Researcher: The target is a bacterial HicB-like antitoxin domain-containing protein.

Target sequence: MYKDLYVFPAIFDYAEDGISVEFPDLPGCLTCGDNTEEALKNAKEALELHLYGMEKDNEPIPEPTPIDKIKIEPNQVLVLVEAWMPLVRSEMDNKAVKKTLTLPKWLNDLAEKKKINFSRVLQQALKEQLGIKEREI

Starting nanobody, numbered sequentially along the chain: EVQLVESGGGQVETGGSLRLSCQASGSTSRIRITAWFRQRPGKEREFVATIFIHNDRTTYGSSVKGRFTISRDNAKSTVYLQMNSLKPEDTAVYYCYAASSGGNSWGQGTQVTVSS

In silico complex, binder last:
């Protein structure tokens, strides 16, 4: 039903002082940036959030228009933007699950005495091992 | 920051017209895109129309194209939505949206009700 990987064309519309971004296949998926790097970062986030919203609403996600059939004006550039949805879904579905673990007693006792949040420490360590960086909001 | 305030909503009969206004305040010089969205009863928010500030280019959702017109008055920092040939299906809360380099902003919405 829903795919894990999407690639949609975006139109980057360059003005003297910034860039406007739209996705021709996804009406209302809109963002902007002051420069190309920022606009691309914002386009990726906008696409991810838009597609996530469509998934949650059980809306069909359209097929991307082939880039060679999209008409652009002067000052416009087509940019292909990728969305890897498993990561997006995981970040948005922050439902906690219980895990039962064992630790050496000396370590457990010290951590408890220091009031360490075991869950937070474990989550951070797992993200580092998996190569996952948290998305800046 | 940008603040958006919608006005102009109300009740109108099928076939009638309304003009919505969206007044922007705050850091308005950085706004690059303004748009209208709507939320119909029991439905999710949907795209209505966009105007790109740089060149006044506009795009429209398929259900409103030909009936609605987005425009703006830069001197008043105001965006308009002229809604003609209104149908009961156009009954919704209409929201103004702005994208700027400092972030995106939404208005609180204005109710439009189209009676049979």

All structures and outcomes here come from computational predictions of the interface, not from measurements.

The first trial is Phe52→Asn, in the binder's CDR2. What happens?

Modeller: Predicted binding is much weaker. Phe52 rests against the target's Ser20 and Glu22, and with Asn there is no reliable placement of the nanobody. A small polar amide probably cannot replace the ring's broad surface.

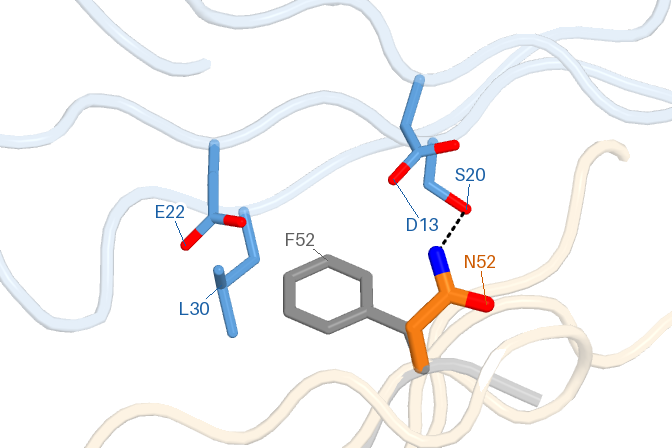
Phe52→Asn near target Ser20 and Glu22, with the old side chain gray, the new one orange and target residues blue. Each close-up shows one of several predicted models, with close polar atoms joined by dashes; a bond that most other predictions lack is treated as absent in the text.

Researcher: What about Phe52→Tyr/Ser101→Lys?

Modeller: That is a far poorer predicted binder. In the parent, Phe52 has its packing and Ser101, in CDR3, hydrogen-bonds to the target's Asp34. The variant's docking is too uncertain to read, and this trial cannot separate the two changes.

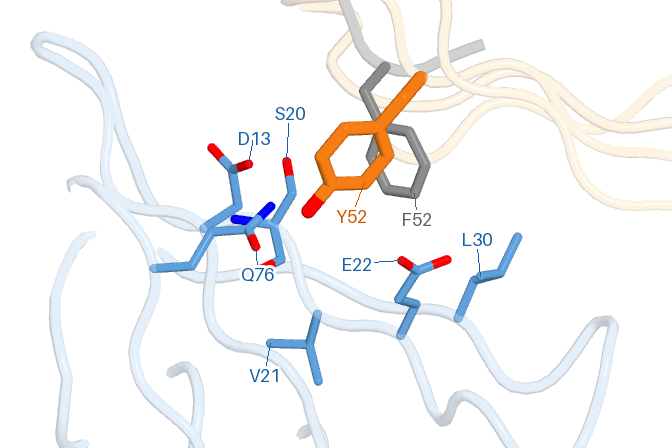
The Phe52→Tyr change near target Ser20, Glu22 and Leu30.

Researcher: And Ile33→Pro, in CDR1?

Modeller: Predicted binding weakens sharply. Ile33 lies against the target's Ser20, Leu30 and Thr31, while the Pro variant finds no convincing position. Proline has less reach and constrains the backbone, either of which could disturb that fit.

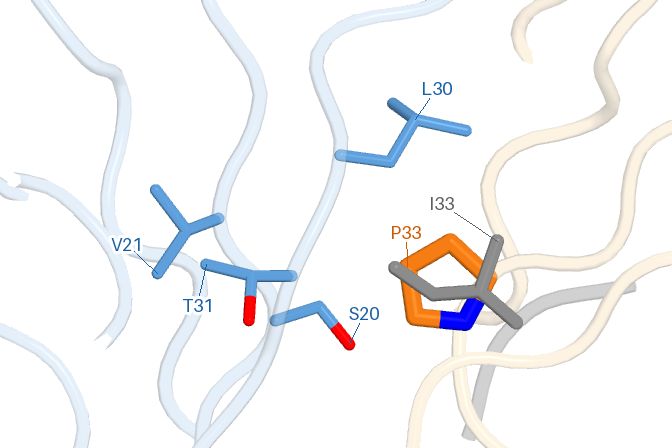
Ile33→Pro beside target Ser20, Leu30 and Thr31.

Researcher: How does Asn55→Arg, in CDR2, fare?

Modeller: It is a much poorer predicted binder. Asn55 only grazes the target's Asp13, whereas Arg presses against it and forms a salt bridge. However, the binder's Arg32 loses its salt bridge to target Asp17, so the new pairing may come at the expense of a more useful one.

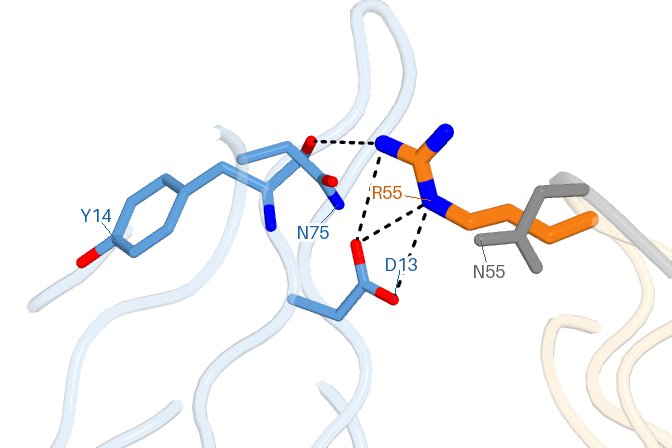
Asn55→Arg near target Asp13.

Researcher: What does Phe52→Ser/His54→Trp do?

Modeller: It leaves predicted binding far weaker. The parent's Phe52 covers target Ser20 and Glu22, and its His54 touches target Ala15; the variant has no trustworthy bound arrangement. Losing the Phe ring could be enough, so the effect of Trp54 remains unknown.

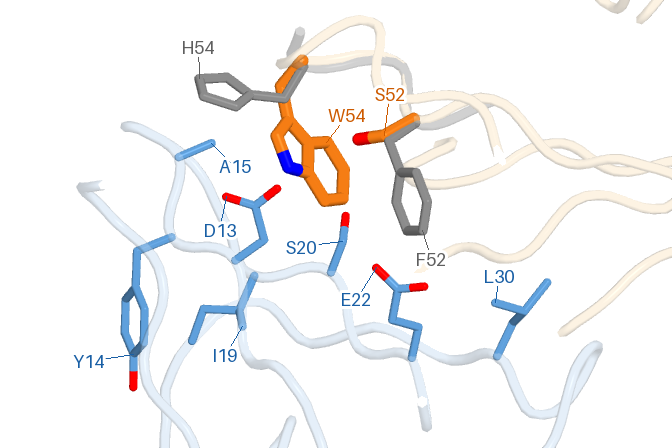
Phe52→Ser/His54→Trp laid onto the parent's pose, near target Ala15, Ser20 and Glu22.

Researcher: And Arg30→Glu/Arg32→His, both in CDR1?

Modeller: Predicted binding is considerably weaker. Both arginines form salt bridges with the target's Asp34, and Arg32 also pairs with Asp17. Glu30 makes no lasting contact. His32 keeps the hydrogen bond to Asp17's backbone and the packing on target Gly18 and Cys32, but the salt bridges vanish. This acidic patch seems to need positive charge, though we cannot tell which change matters more.

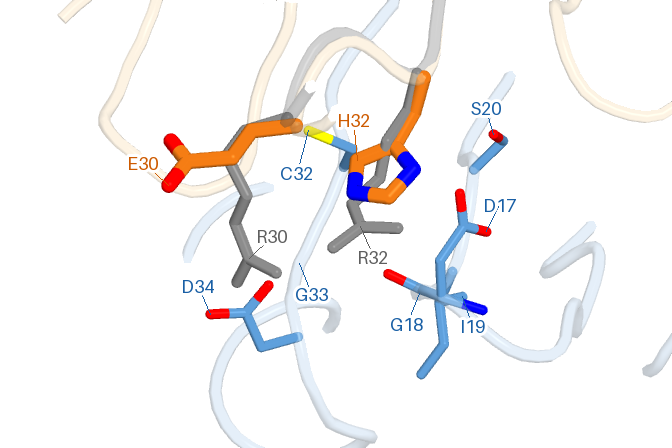
Arg30→Glu/Arg32→His near target Asp17, Cys32 and Asp34.

Researcher: What about Phe52→Tyr by itself?

Modeller: It too is a far poorer predicted binder. Tyr keeps the packing on target Ser20 and Glu22 and adds a hydrogen bond to Glu22, yet the binder's Arg32 again loses its salt bridge to Asp17. Accommodating the hydroxyl may shift the interface, so an aromatic ring alone seems insufficient.

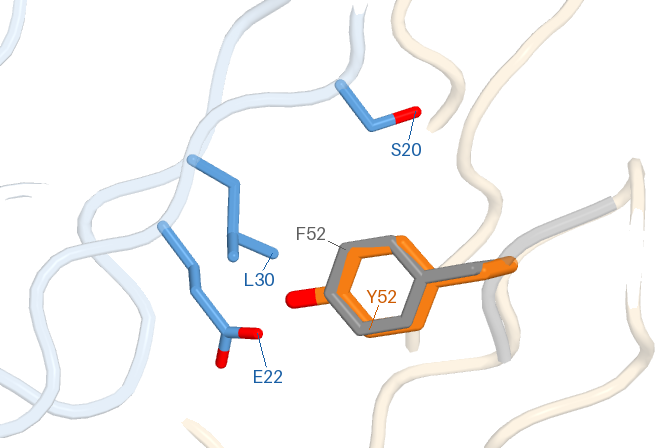
Phe52→Tyr beside target Ser20, Glu22 and Leu30.

Researcher: And Arg32→Thr/Phe52→Tyr?

Modeller: The pair makes predicted binding much weaker, and the complex cannot be placed with confidence. Thr lacks the length and charge with which Arg32 reaches target Asp17 and Asp34. Since Tyr52 is already costly alone, Thr's share is unclear.

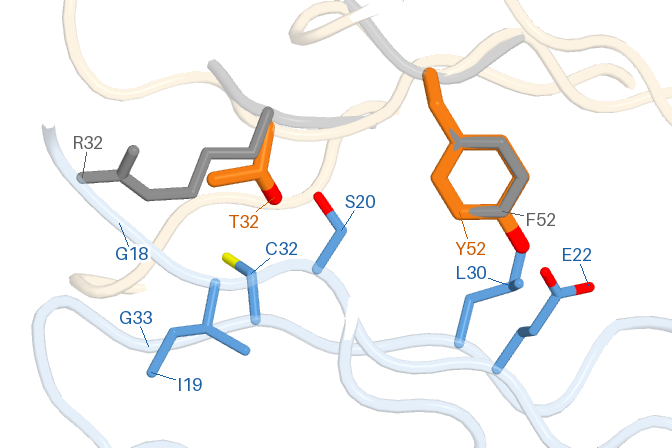
Arg32→Thr/Phe52→Tyr laid onto the parent's pose, near target Gly18, Ser20, Glu22 and Cys32.

Researcher: What happens with just Arg32→Glu?

Modeller: The result is a much poorer predicted binder, with no dependable docking. A carboxylate replaces the positive group that bridged the target's Asp17 and Asp34, plausibly turning attraction into repulsion.

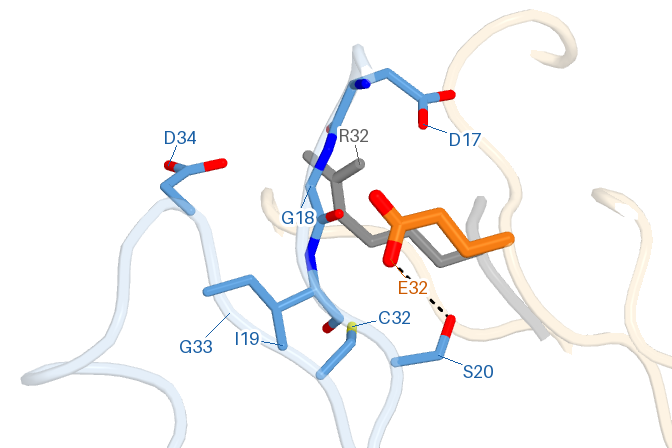
Arg32→Glu near target Asp17 and Asp34.

Researcher: How about Ser101→Arg?

Modeller: Predicted binding is weaker. Ser101's hydrogen bond to target Asp34 gives way to packing against that residue and a hydrogen bond to Asp17's backbone. Arg forms no salt bridge despite these acidic neighbours, and the binder's His54 loses contact with target Ala15. Extra positive charge apparently offers little without a suitable geometry.

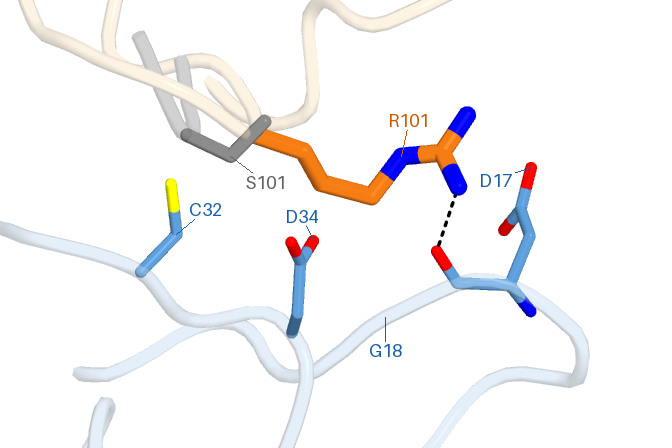
Ser101→Arg near target Asp17 and Asp34.

Researcher: And Arg30→Met/Arg32→Asn?

Modeller: Predicted binding becomes far weaker, and the nanobody's position is unresolved. Neither neutral side chain can reproduce the arginines' salt bridges to the target's aspartates. That is a likely cause, although the two changes are again entangled.

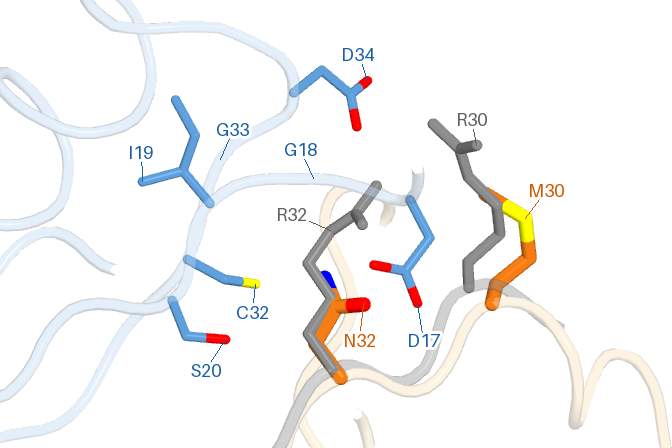
Arg30→Met/Arg32→Asn near target Asp17, Gly18 and Asp34.

Researcher: What does Ile33→Phe give?

Modeller: A much poorer predicted binder. Phe still meets target Leu30 and Thr31 but loses Ile's contact with Ser20, while the binder's Arg32 gains packing on Asp17. These modest shifts hardly explain so large an effect. Together with the Pro result, they suggest that Ile's particular shape matters.

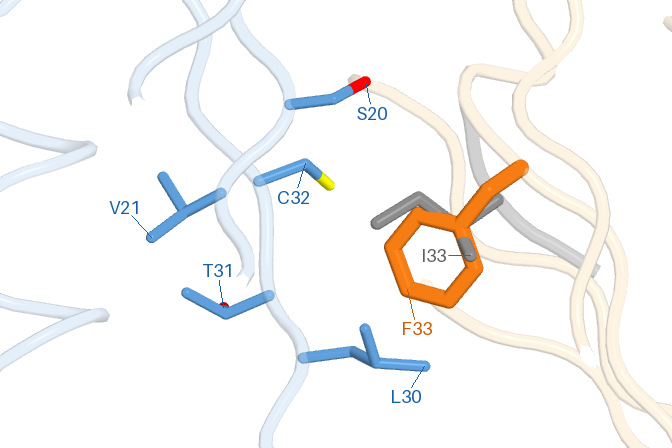
Ile33→Phe beside target Ser20, Leu30 and Thr31.

Researcher: What about Arg30→Gly/Thr50→Asp, in CDR1 and CDR2?

Modeller: Predicted binding is stronger, and this becomes the parent. Gly30 gives up the salt bridge to target Asp34. Asp50 touches target Leu30 as Thr did, but puts a negative charge near Glu22. Neither looks helpful locally. Elsewhere, the binder's Phe52 gains packing on target Asp13, and its Ala99 on target Thr31, so the nanobody may settle into a better fit. Neither change can take the credit alone, but Arg30 is dispensable in this combination.

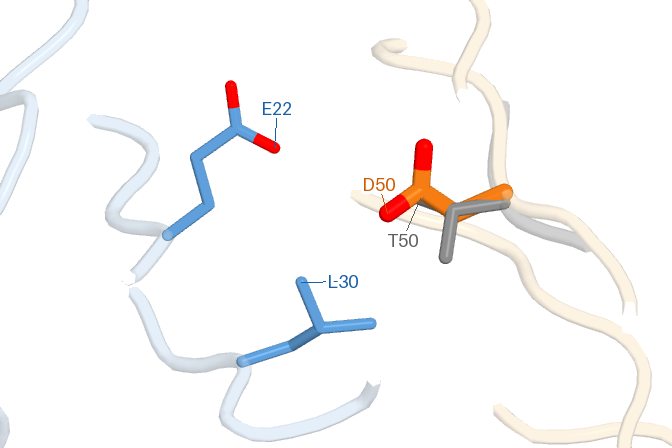
The Thr50→Asp change near target Glu22 and Leu30.

Researcher: On that parent, what does Ala99→Met, in CDR3, do?

Modeller: It makes predicted binding much weaker. Ala99 sits against the target's Thr31, and with Met no credible complex emerges. There may be too little room for a long side chain.

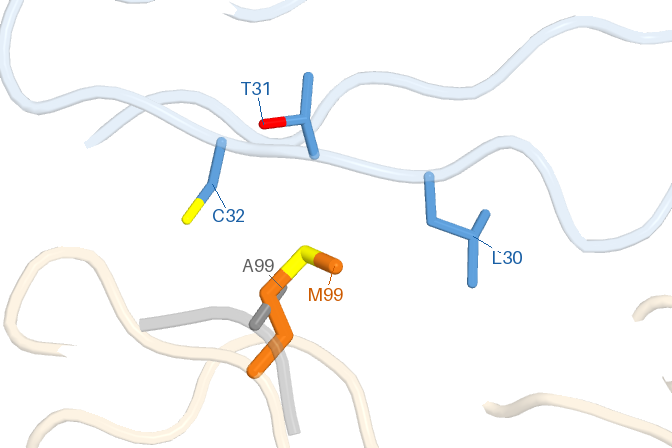
Ala99→Met near target Leu30, Thr31 and Cys32.

Researcher: And Tyr97→Trp, also in CDR3?

Modeller: This is a better predicted binder, so the change is kept. The parent's Tyr97 lies against target Leu30 and hydrogen-bonds to its backbone. Trp retains only the packing, and the binder's Ala99 loses contact with target Thr31. The larger ring may cover the hydrophobic leucine more effectively, though the contacts alone do not account for the gain.

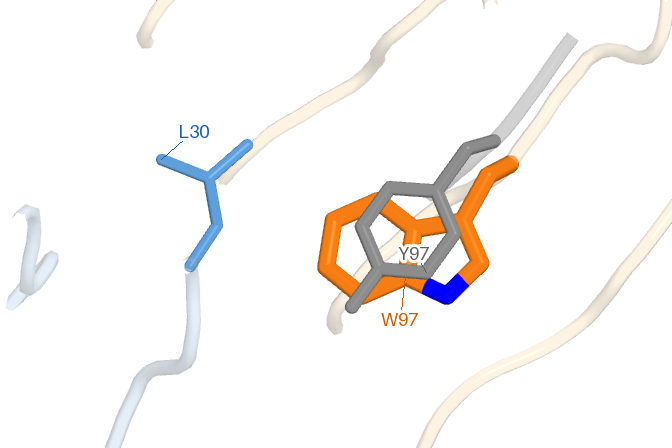
Tyr97→Trp beside target Leu30.

Researcher: Which design is best overall?

Modeller: The one carrying Arg30→Gly/Thr50→Asp/Tyr97→Trp. Its predicted binding is much stronger than the starting nanobody's, and its interface is modelled with confidence.

Final sequence: EVQLVESGGGQVETGGSLRLSCQASGSTSGIRITAWFRQRPGKEREFVADIFIHNDRTTYGSSVKGRFTISRDNAKSTVYLQMNSLKPEDTAVYYCWAASSGGNSWGQGTQVTVSS

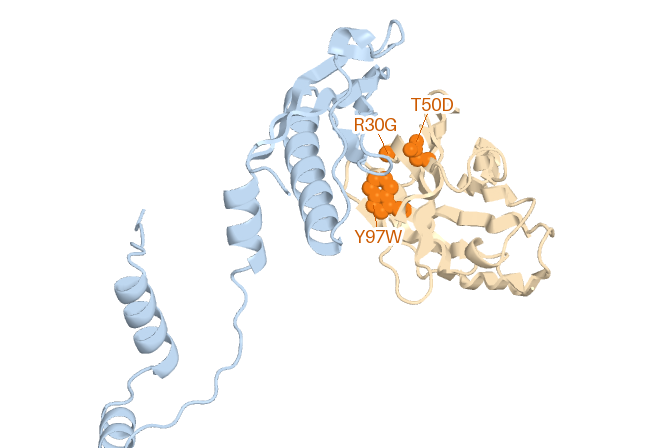
The final complex, with the target pale blue, the binder pale orange and side chains that differ from the start shown as orange spheres.

Researcher: So what does this target want from a binder?

Modeller: The predictions favor Arg at binder position 32, bridging the target's Asp17 and Asp34 while lying along Gly18 and Cys32. They also favor closely fitted hydrophobic side chains on the target's strands: Ile33 against Ser20 and Leu30, Phe52 against Asp13, Ser20 and Glu22, and Trp97 against Leu30. Small Ala is preferred to Met at binder position 99, which now touches target Cys32, and Gly30 and Asp50 are supported only as a pair.

Around these, the binder's His54 hydrogen-bonds to target Asp13, its Arg57 and Thr59 engage Glu22, and its framework Phe37 and Phe47 rest on the target's Pro27–Gly28 loop. None of those positions is tested alone.

The predictions argue against reversing the charge at binder position 32, putting Pro or Phe at 33, making 52 more polar, or adding Arg at 55 or 101. An extra hydrogen bond or salt bridge is no sure gain, particularly when Arg32 loses its pairing with the target's Asp17.